# Designing a minibinder for a STAS/SEC14 domain protein

The target is a STAS/SEC14 domain-containing protein from the bacterium Pseudoalteromonas. The site is a patch of helices with neighboring strands and loops, where aromatic and aliphatic side chains mix with charged ones.

The target sequence, which may be one domain of the protein: MQTLSTSITYDESTSLVMMTLRGVVTAEDVIKTYQRANQYAQDYKSSKLLIDVTELEHNFAAIDIVSLMPKVANALQNIKLARVVSFDGYMHDLFLQKAKRFGITVENFDCFKSAKLWLSNA

The starting design, a 63-residue minibinder: PLSPFERRRRAYMRRRYRAYERRQRGGAAAASEDDEDLPGPLTPAQAADLAVALRLLEEDEEN

This is the structural model for those sequences.
Amino acid sequence: MQTLSTSITYDESTSLVMMTLRGVVTAEDVIKTYQRANQYAQDYKSSKLLIDVTELEHNFAAIDIVSLMPKVANALQNIKLARVVSFDGYMHDLFLQKAKRFGITVENFDCFKSAKLWLSNA
Amino acid sequence: PLSPFERRRRAYMRRRYRAYERRQRGGAAAASEDDEDLPGPLTPAQAADLAVALRLLEEDEEN
Repeated sequence: MQTLSTSITYDESTSLVMMTLRGVVTAEDVIKTYQRANQYAQDYKSSKLLIDVTELEHNFAAIDIVSLMPKVANALQNIKLARVVSFDGYMHDLFLQKAKRFGITVENFDCFKSAKLWLSNA
Repeated sequence: PLSPFERRRRAYMRRRYRAYERRQRGGAAAASEDDEDLPGPLTPAQAADLAVALRLLEEDEEN
């Protein structure tokens, strides 16, 4: 699990852009991932992203979440983001809290069903 | 306000860090029943990073 693996699809039935990340990410990888997700959403005229990061590991320190967030927030300006996360990954909590501080509409969930339900409410 | 899921995650992270601190102060005898369902001990590098993470999370709660 040292190589980042990404998949991104558009689900027409829910109008969701759906991503899965597995493996190890750098801070730059995170930024590029959300920039790519934003481009995909624009291409499909969607504003909703569901991202599965339950298998994701971070190759950067907790403090680096603060420095990467301005670029991530820029990519997510018009996106409602649901993140499905592992229970014991503290980087996911940091991401959530700092992203909300930048005004991003984002929540973390422990399962796909609740994430999809939340995304459907607007 | 934190969701129930987020509250559980924060409590878990705090428990894990406090277990690390107890082991540093008391050695092998510091392990307790409260720590039995936790993953194995953190490395010093992991503990340092977790401490930073917890401080960053607490700063946002205060503001």

Every structure and effect here comes from computer predictions of the interface, not from measurement.

The binder's first helix lies against target Phe87 and Asp93, and its second runs past target Tyr90, Leu94 and Gln97. Each mutant makes two swaps in the running best, which is initially the starting design.

1. Binder Phe5 goes to Arg and Tyr12 to Met, both in the first helix. Phe5 touches target Val85, Phe87, Phe109 and Asp110, and Tyr12 touches target Phe87 and Asp88. With these swaps, the complex is predicted to be about as stable as before, so neither is kept. Arg5 forms a salt bridge with target Asp110, and Met12 retains only target Phe87. The charge pair may offset the lost packing.

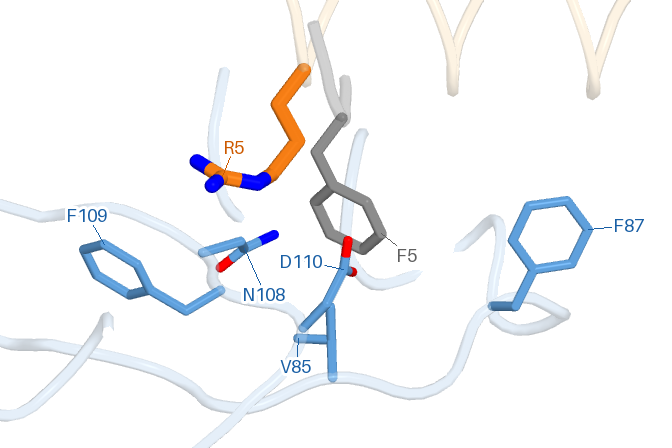
Binder Phe5 to Arg near target Val85, Phe87, Phe109 and Asp110, with the old side chain gray, the new one orange and target residues blue. Here and below, any dashes link polar atoms that lie close in one sampled model; a bond that most other predictions lack is treated as absent in the text.

2. Binder Phe5 goes to Lys, and Glu6, which rests on target Leu96 near the like-charged Glu107, goes to Gln. The mutant likely ranks alongside the running best and is set aside. Lys5 also trades hydrophobic contacts for a salt bridge with target Asp110. Gln6 only grazes target Leu96, and binder Arg9 loses its salt bridge with target Asp93. Gains and losses plausibly cancel.

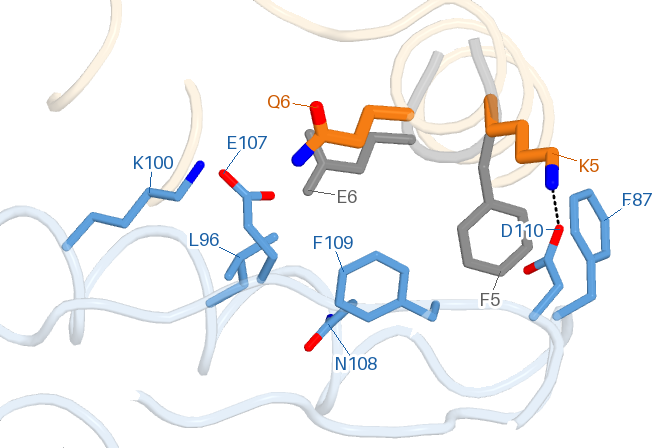
Binder Phe5 to Lys and Glu6 to Gln, with target Leu96, Glu107 and Asp110.

3. Binder Arg9 goes to Tyr and Leu50 to Ala. Arg9 hydrogen-bonds to the backbone of target Ser86, Phe87 and Gly89 and pairs with target Asp93, while Leu50, in the second helix, leans on target Tyr90. The computed verdict is a loss, and both are dropped. The binder cannot be placed reliably, so its new contacts are unknown. Removing the polar network or shrinking the leucine could be responsible.

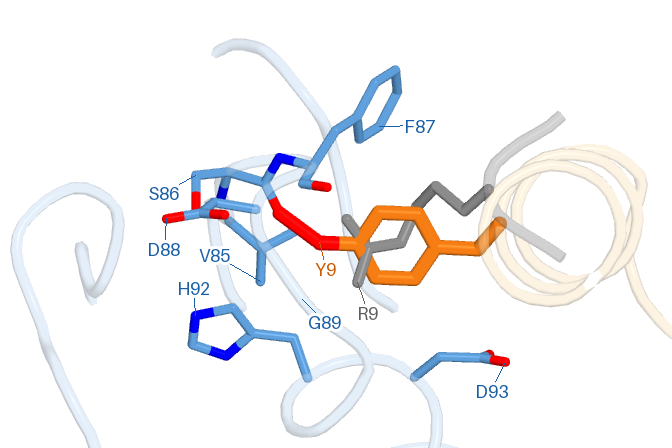
Binder Arg9 to Tyr, with target Ser86, Phe87, Gly89 and Asp93.

4. Binder Phe5 goes to Ser and Asp49 to Leu. Asp49, in the second helix, touches target Ala61 and hydrogen-bonds to target Tyr90 and the Ala62 backbone. Assuming the binder takes both swaps, the complex is expected to be less stable, so the starting design stays. No dependable structure emerges. Leucine's side chain cannot make those hydrogen bonds, and serine offers little packing surface, so either might contribute.

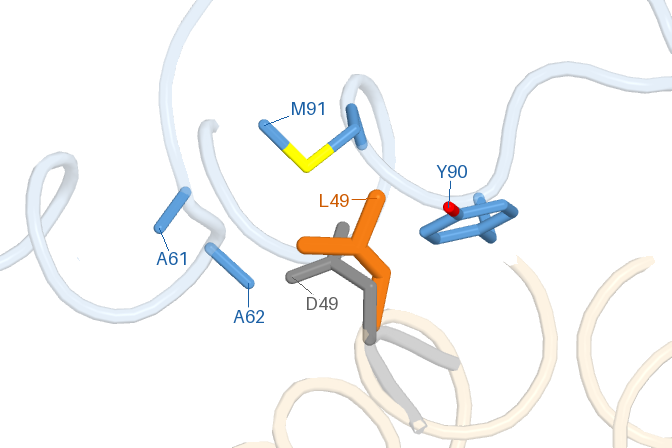
Binder Asp49 to Leu, with target Ala61, Ala62, Tyr90 and Met91.

5. Binder Arg8, which touches target Phe87, goes to Tyr, and the hydrogen-bonding Arg9 goes to Ile. This mutant is predicted to rank level with the running best and is not carried forward. Both new residues contact target Phe87, and Ile9 also meets target Asp93. The hydrogen bonds and salt bridge at position 9 are gone, which suggests that packing can stand in for them, at least with Tyr8 alongside.

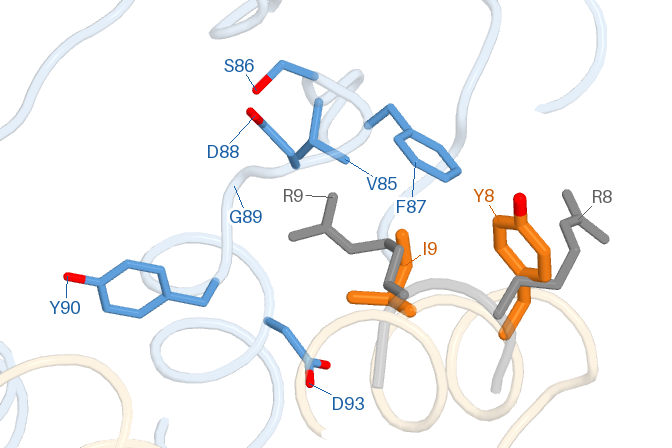
Binder Arg9 to Ile and Arg8 to Tyr, with target Phe87 and Asp93.

6. Binder Asp49 goes to Leu and Leu50 to Ala, changing two neighbors that both touch target Tyr90. The prediction comes back as a loss, and the pair is discarded. There is no trustworthy placement to inspect. Each swap has now appeared in two weaker mutants, hinting that this stretch is sensitive, though neither has been tested alone.

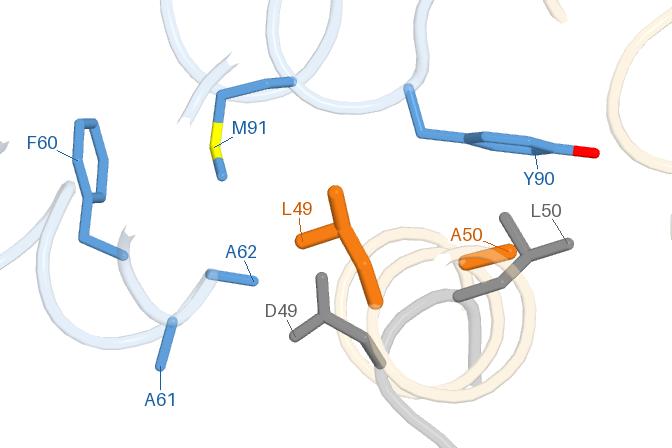
Binder Asp49 to Leu and Leu50 to Ala, with target Ala61, Ala62 and Tyr90.

7. Binder Arg16, a first-helix residue with no steady target contact, goes to Trp. Ala53, which faces target Tyr90 and Leu94 from the second helix, goes to Val. The complex is predicted to be far more stable, and this mutant becomes the running best. Trp16 lies against target Asp88 and Tyr90, while Val53 keeps alanine's partners. Binder Pro39 now reaches target Phe87 and Asp88, and the backbone of binder Gln46 hydrogen-bonds to target Tyr90, although binder Phe5 and Arg8 leave target Phe87. Covering Tyr90 from both helices probably helps, but the credit cannot be divided between the swaps.

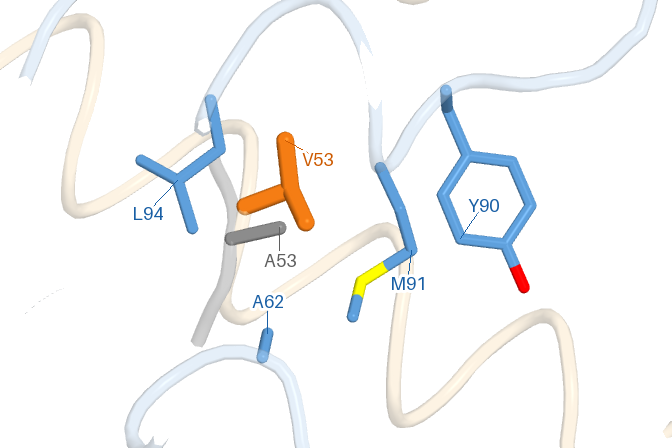
Binder Ala53 to Val, with target Ala62, Tyr90, Met91 and Leu94.

8. Binder Asp49, now touching only target Tyr90, goes to Gly. Asp60, which hydrogen-bonds to target Gln97 and pairs with target Arg101, goes to Asn. The mutant likely ranks alongside the running best, which stays in place. Gly49 hardly reaches target Tyr90, and Asn60 rests on target Arg101 without a salt bridge. Neither negative charge seems essential in this setting.

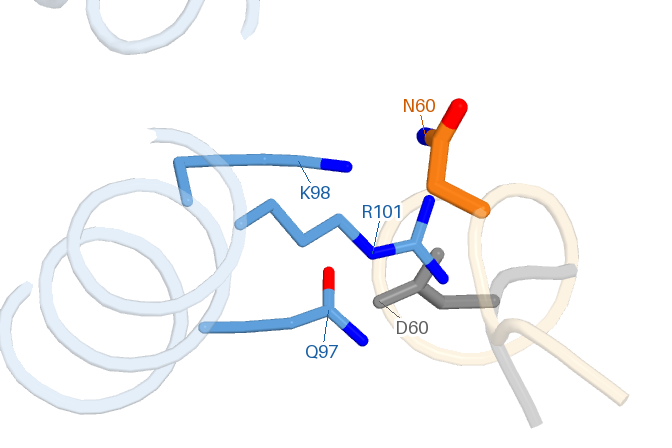
Binder Asp60 to Asn, with target Gln97, Lys98 and Arg101.

9. Binder Glu36, in the loop and without a lasting target contact, goes to Asp. Gln46, whose backbone bonds to target Tyr90, goes to Glu. The computed verdict is neutral, and neither swap is kept. Asp36 finds no partner, and Glu46 merely brushes target Tyr90. Binder Asp60 exchanges its hydrogen bond to target Gln97 for a salt bridge with target Lys98. These conservative swaps may be too peripheral to matter.

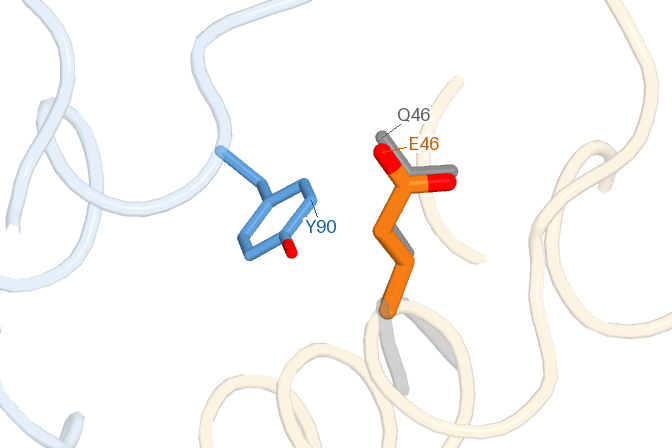
Binder Gln46 to Glu, with target Tyr90.

10. Binder Tyr12 goes to Met and Met13 to Trp. Tyr12 now touches target Phe87 and hydrogen-bonds to its backbone, while Met13 sits on target Tyr90 and Asp93. The complex is expected to be about as stable as before, so the running best holds. Met12 meets target Phe87 and Asp88. Trp13 spreads over target Asp88, Gly89, Tyr90 and Asp93 and takes over the backbone bond. Binder Glu6, however, loses target Leu96 and a salt bridge with target Lys100, which may cancel any benefit.

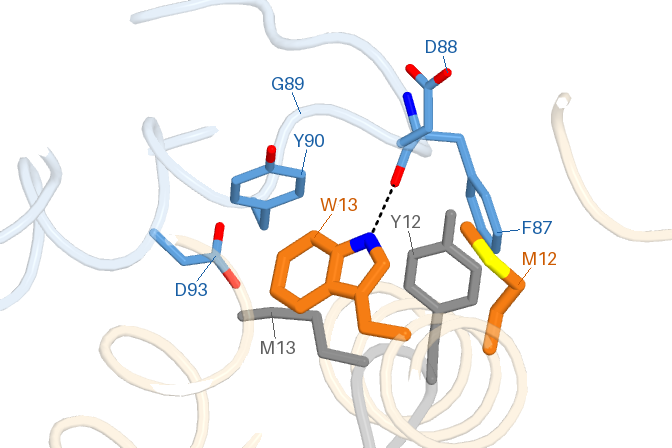
Binder Met13 to Trp and Tyr12 to Met, with target Phe87, Asp88, Tyr90 and Asp93.

11. Binder Leu50 and Leu57 both go to Phe. Leu50 touches target Tyr90, and Leu57, farther along the second helix, touches target Leu94 and Gln97. The mutant is predicted to rank far below the running best and is dropped. Its position on the target is too uncertain to read contacts from. Rigid rings may not fit where one or both leucines do.

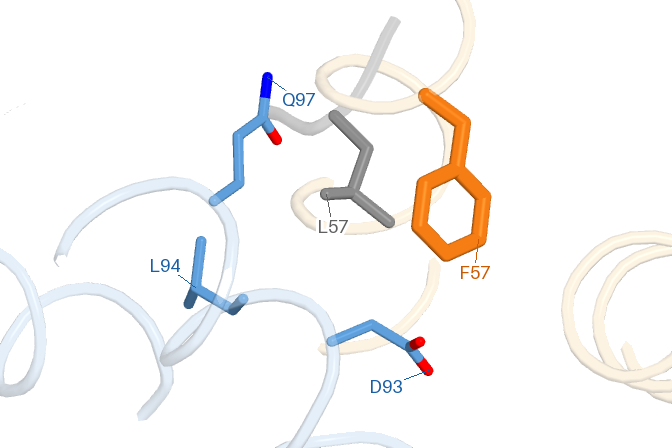
Binder Leu57 to Phe, with target Asp93, Leu94 and Gln97.

12. Binder Arg10, which just grazes target Gln97, goes to Leu, and Leu50, on target Tyr90, goes to Met. The predicted verdict is a large loss, so neither stays. Leu10 has no steady partner, and Met50 still touches target Tyr90. Binder Pro39 loses target Phe87 and binder Gln46 its bond to target Tyr90, but other contacts appear. These shifts do not explain so large a drop.

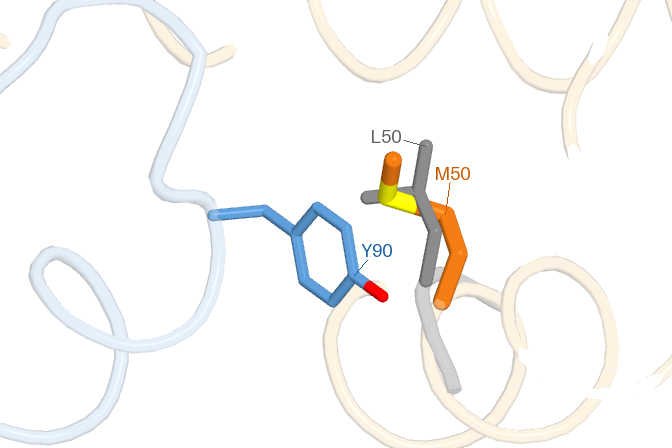
Binder Leu50 to Met, with target Tyr90.

13. Binder Trp16, on target Asp88 and Tyr90, goes to Tyr, and Val53, on target Tyr90 and Leu94, returns to Ala. Given both swaps, the complex is predicted to be far less stable, so Trp16 and Val53 remain. No reliable binding arrangement is found. The result fits the idea that bulk around target Tyr90 matters, though again the two positions change together.

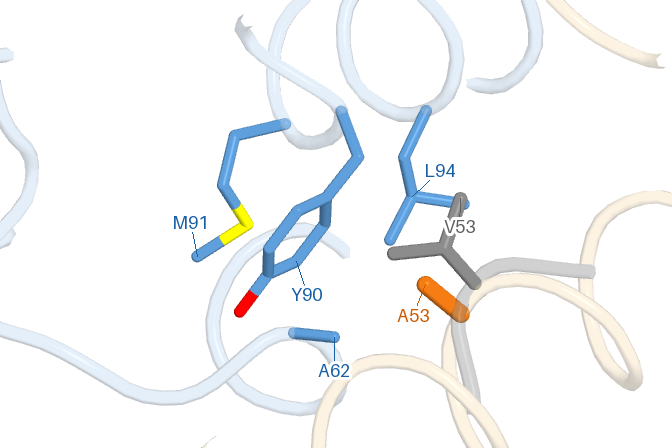
Binder Val53 to Ala, with target Ala62, Tyr90, Met91 and Leu94.

14. Binder Glu6 and Asp60 both go to Ser. Glu6 touches target Leu96 and pairs with target Lys100, while Asp60 engages target Gln97 and Arg101. The mutant likely ranks below the running best and is set aside. Ser6 only skims the target, while Ser60 hydrogen-bonds to target Gln97 and, through its backbone, Arg101. Each salt bridge has vanished before without a net cost, so losing both, or shortening the side chains, may be the problem.

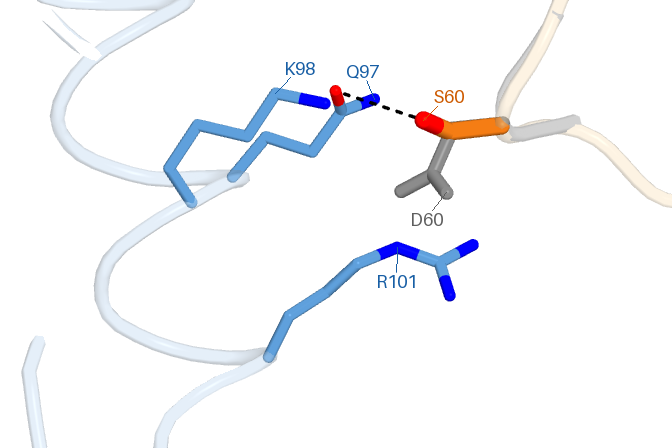
Binder Asp60 to Ser, with target Gln97, Lys98 and Arg101.

15. Binder Tyr12, on target Phe87, goes to Met, and Met13, on target Tyr90 and Asp93, goes to Leu. The computed verdict is a large gain, and this becomes the running best. Both residues keep those partners, and binder Asp60 adds a salt bridge with target Lys98, while binder positions 9, 12 and 46 give up hydrogen bonding. The contacts alone do not explain the gain. Mutant 10 differs only in having Trp13, so leucine is the better companion for Met12, perhaps because its compact shape fits more snugly.

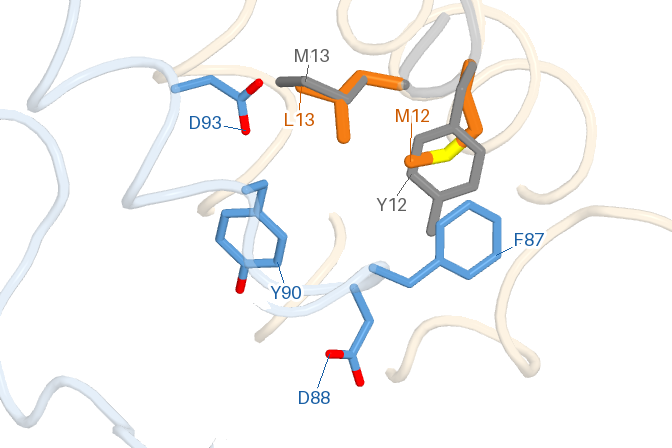
Binder Met13 to Leu and Tyr12 to Met, with target Phe87, Tyr90 and Asp93.

16. Binder Phe5, now against target Val85, Asn108, Phe109 and Asp110, goes to Arg. Leu13, on target Tyr90 and Asp93, goes to Trp. The complex is expected to be far less stable, and both swaps are dropped. Arg5 keeps target Phe109 and pairs with target Asp110, and Trp13 adds target Gly89, but binder Glu6 and Asp49 lose packing. Since Arg5 appears in a neutral mutant earlier and Trp13 has already trailed leucine, position 13 is the likelier cause.

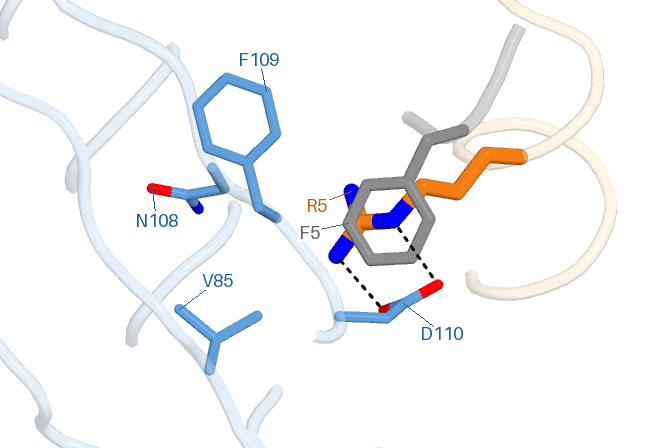
Binder Phe5 to Arg, with target Val85, Asn108, Phe109 and Asp110.

The best design overall is mutant 15, which carries Tyr12 to Met, Met13 to Leu, Arg16 to Trp and Ala53 to Val. It is predicted to bind far better than the starting design, and its interface is modelled with confidence.

Its sequence: PLSPFERRRRAMLRRWYRAYERRQRGGAAAASEDDEDLPGPLTPAQAADLAVVLRLLEEDEEN

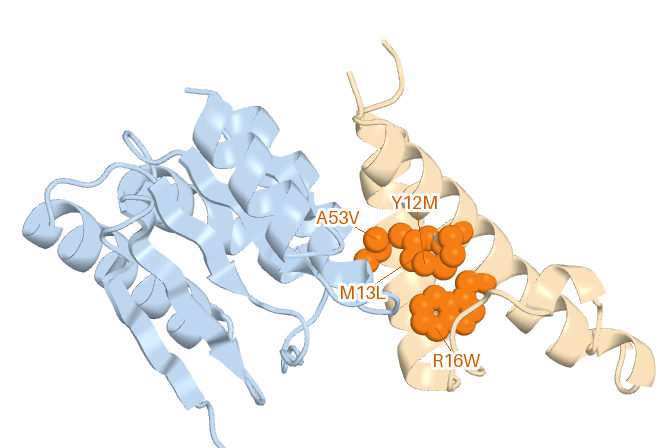
The whole final complex, with the target pale blue, the binder pale orange and side chains that differ from the start as orange spheres.

The predictions favor a binder that surrounds target Tyr90 and Leu94 with well-fitted hydrophobic side chains. On the binder, that means Leu13 and a large Trp16 in the first helix, and branched Leu50, Val53, Leu56 and Leu57 in the second, with Met12 and Pro39 covering nearby target Phe87. Trp16 and Val53 are supported only as a pair, and Met12 has no demonstrated benefit of its own.

Around this core, the favored design sets binder Phe5 against target Val85 and Phe109, binder Arg9 against target Asp93, and binder Asp60 against target Lys98 and Arg101. These positions look more forgiving, since each is replaced in at least one neutral mutant.

The predictions argue against replacing binder Leu50, as every mutant that does so fares worse, although always with a second swap. They also disfavor mutants with Leu at 49, Trp in place of Leu13, smaller residues at both 16 and 53, or Ser at both 6 and 60. A good fit around target Tyr90 appears to count for more than extra contacts.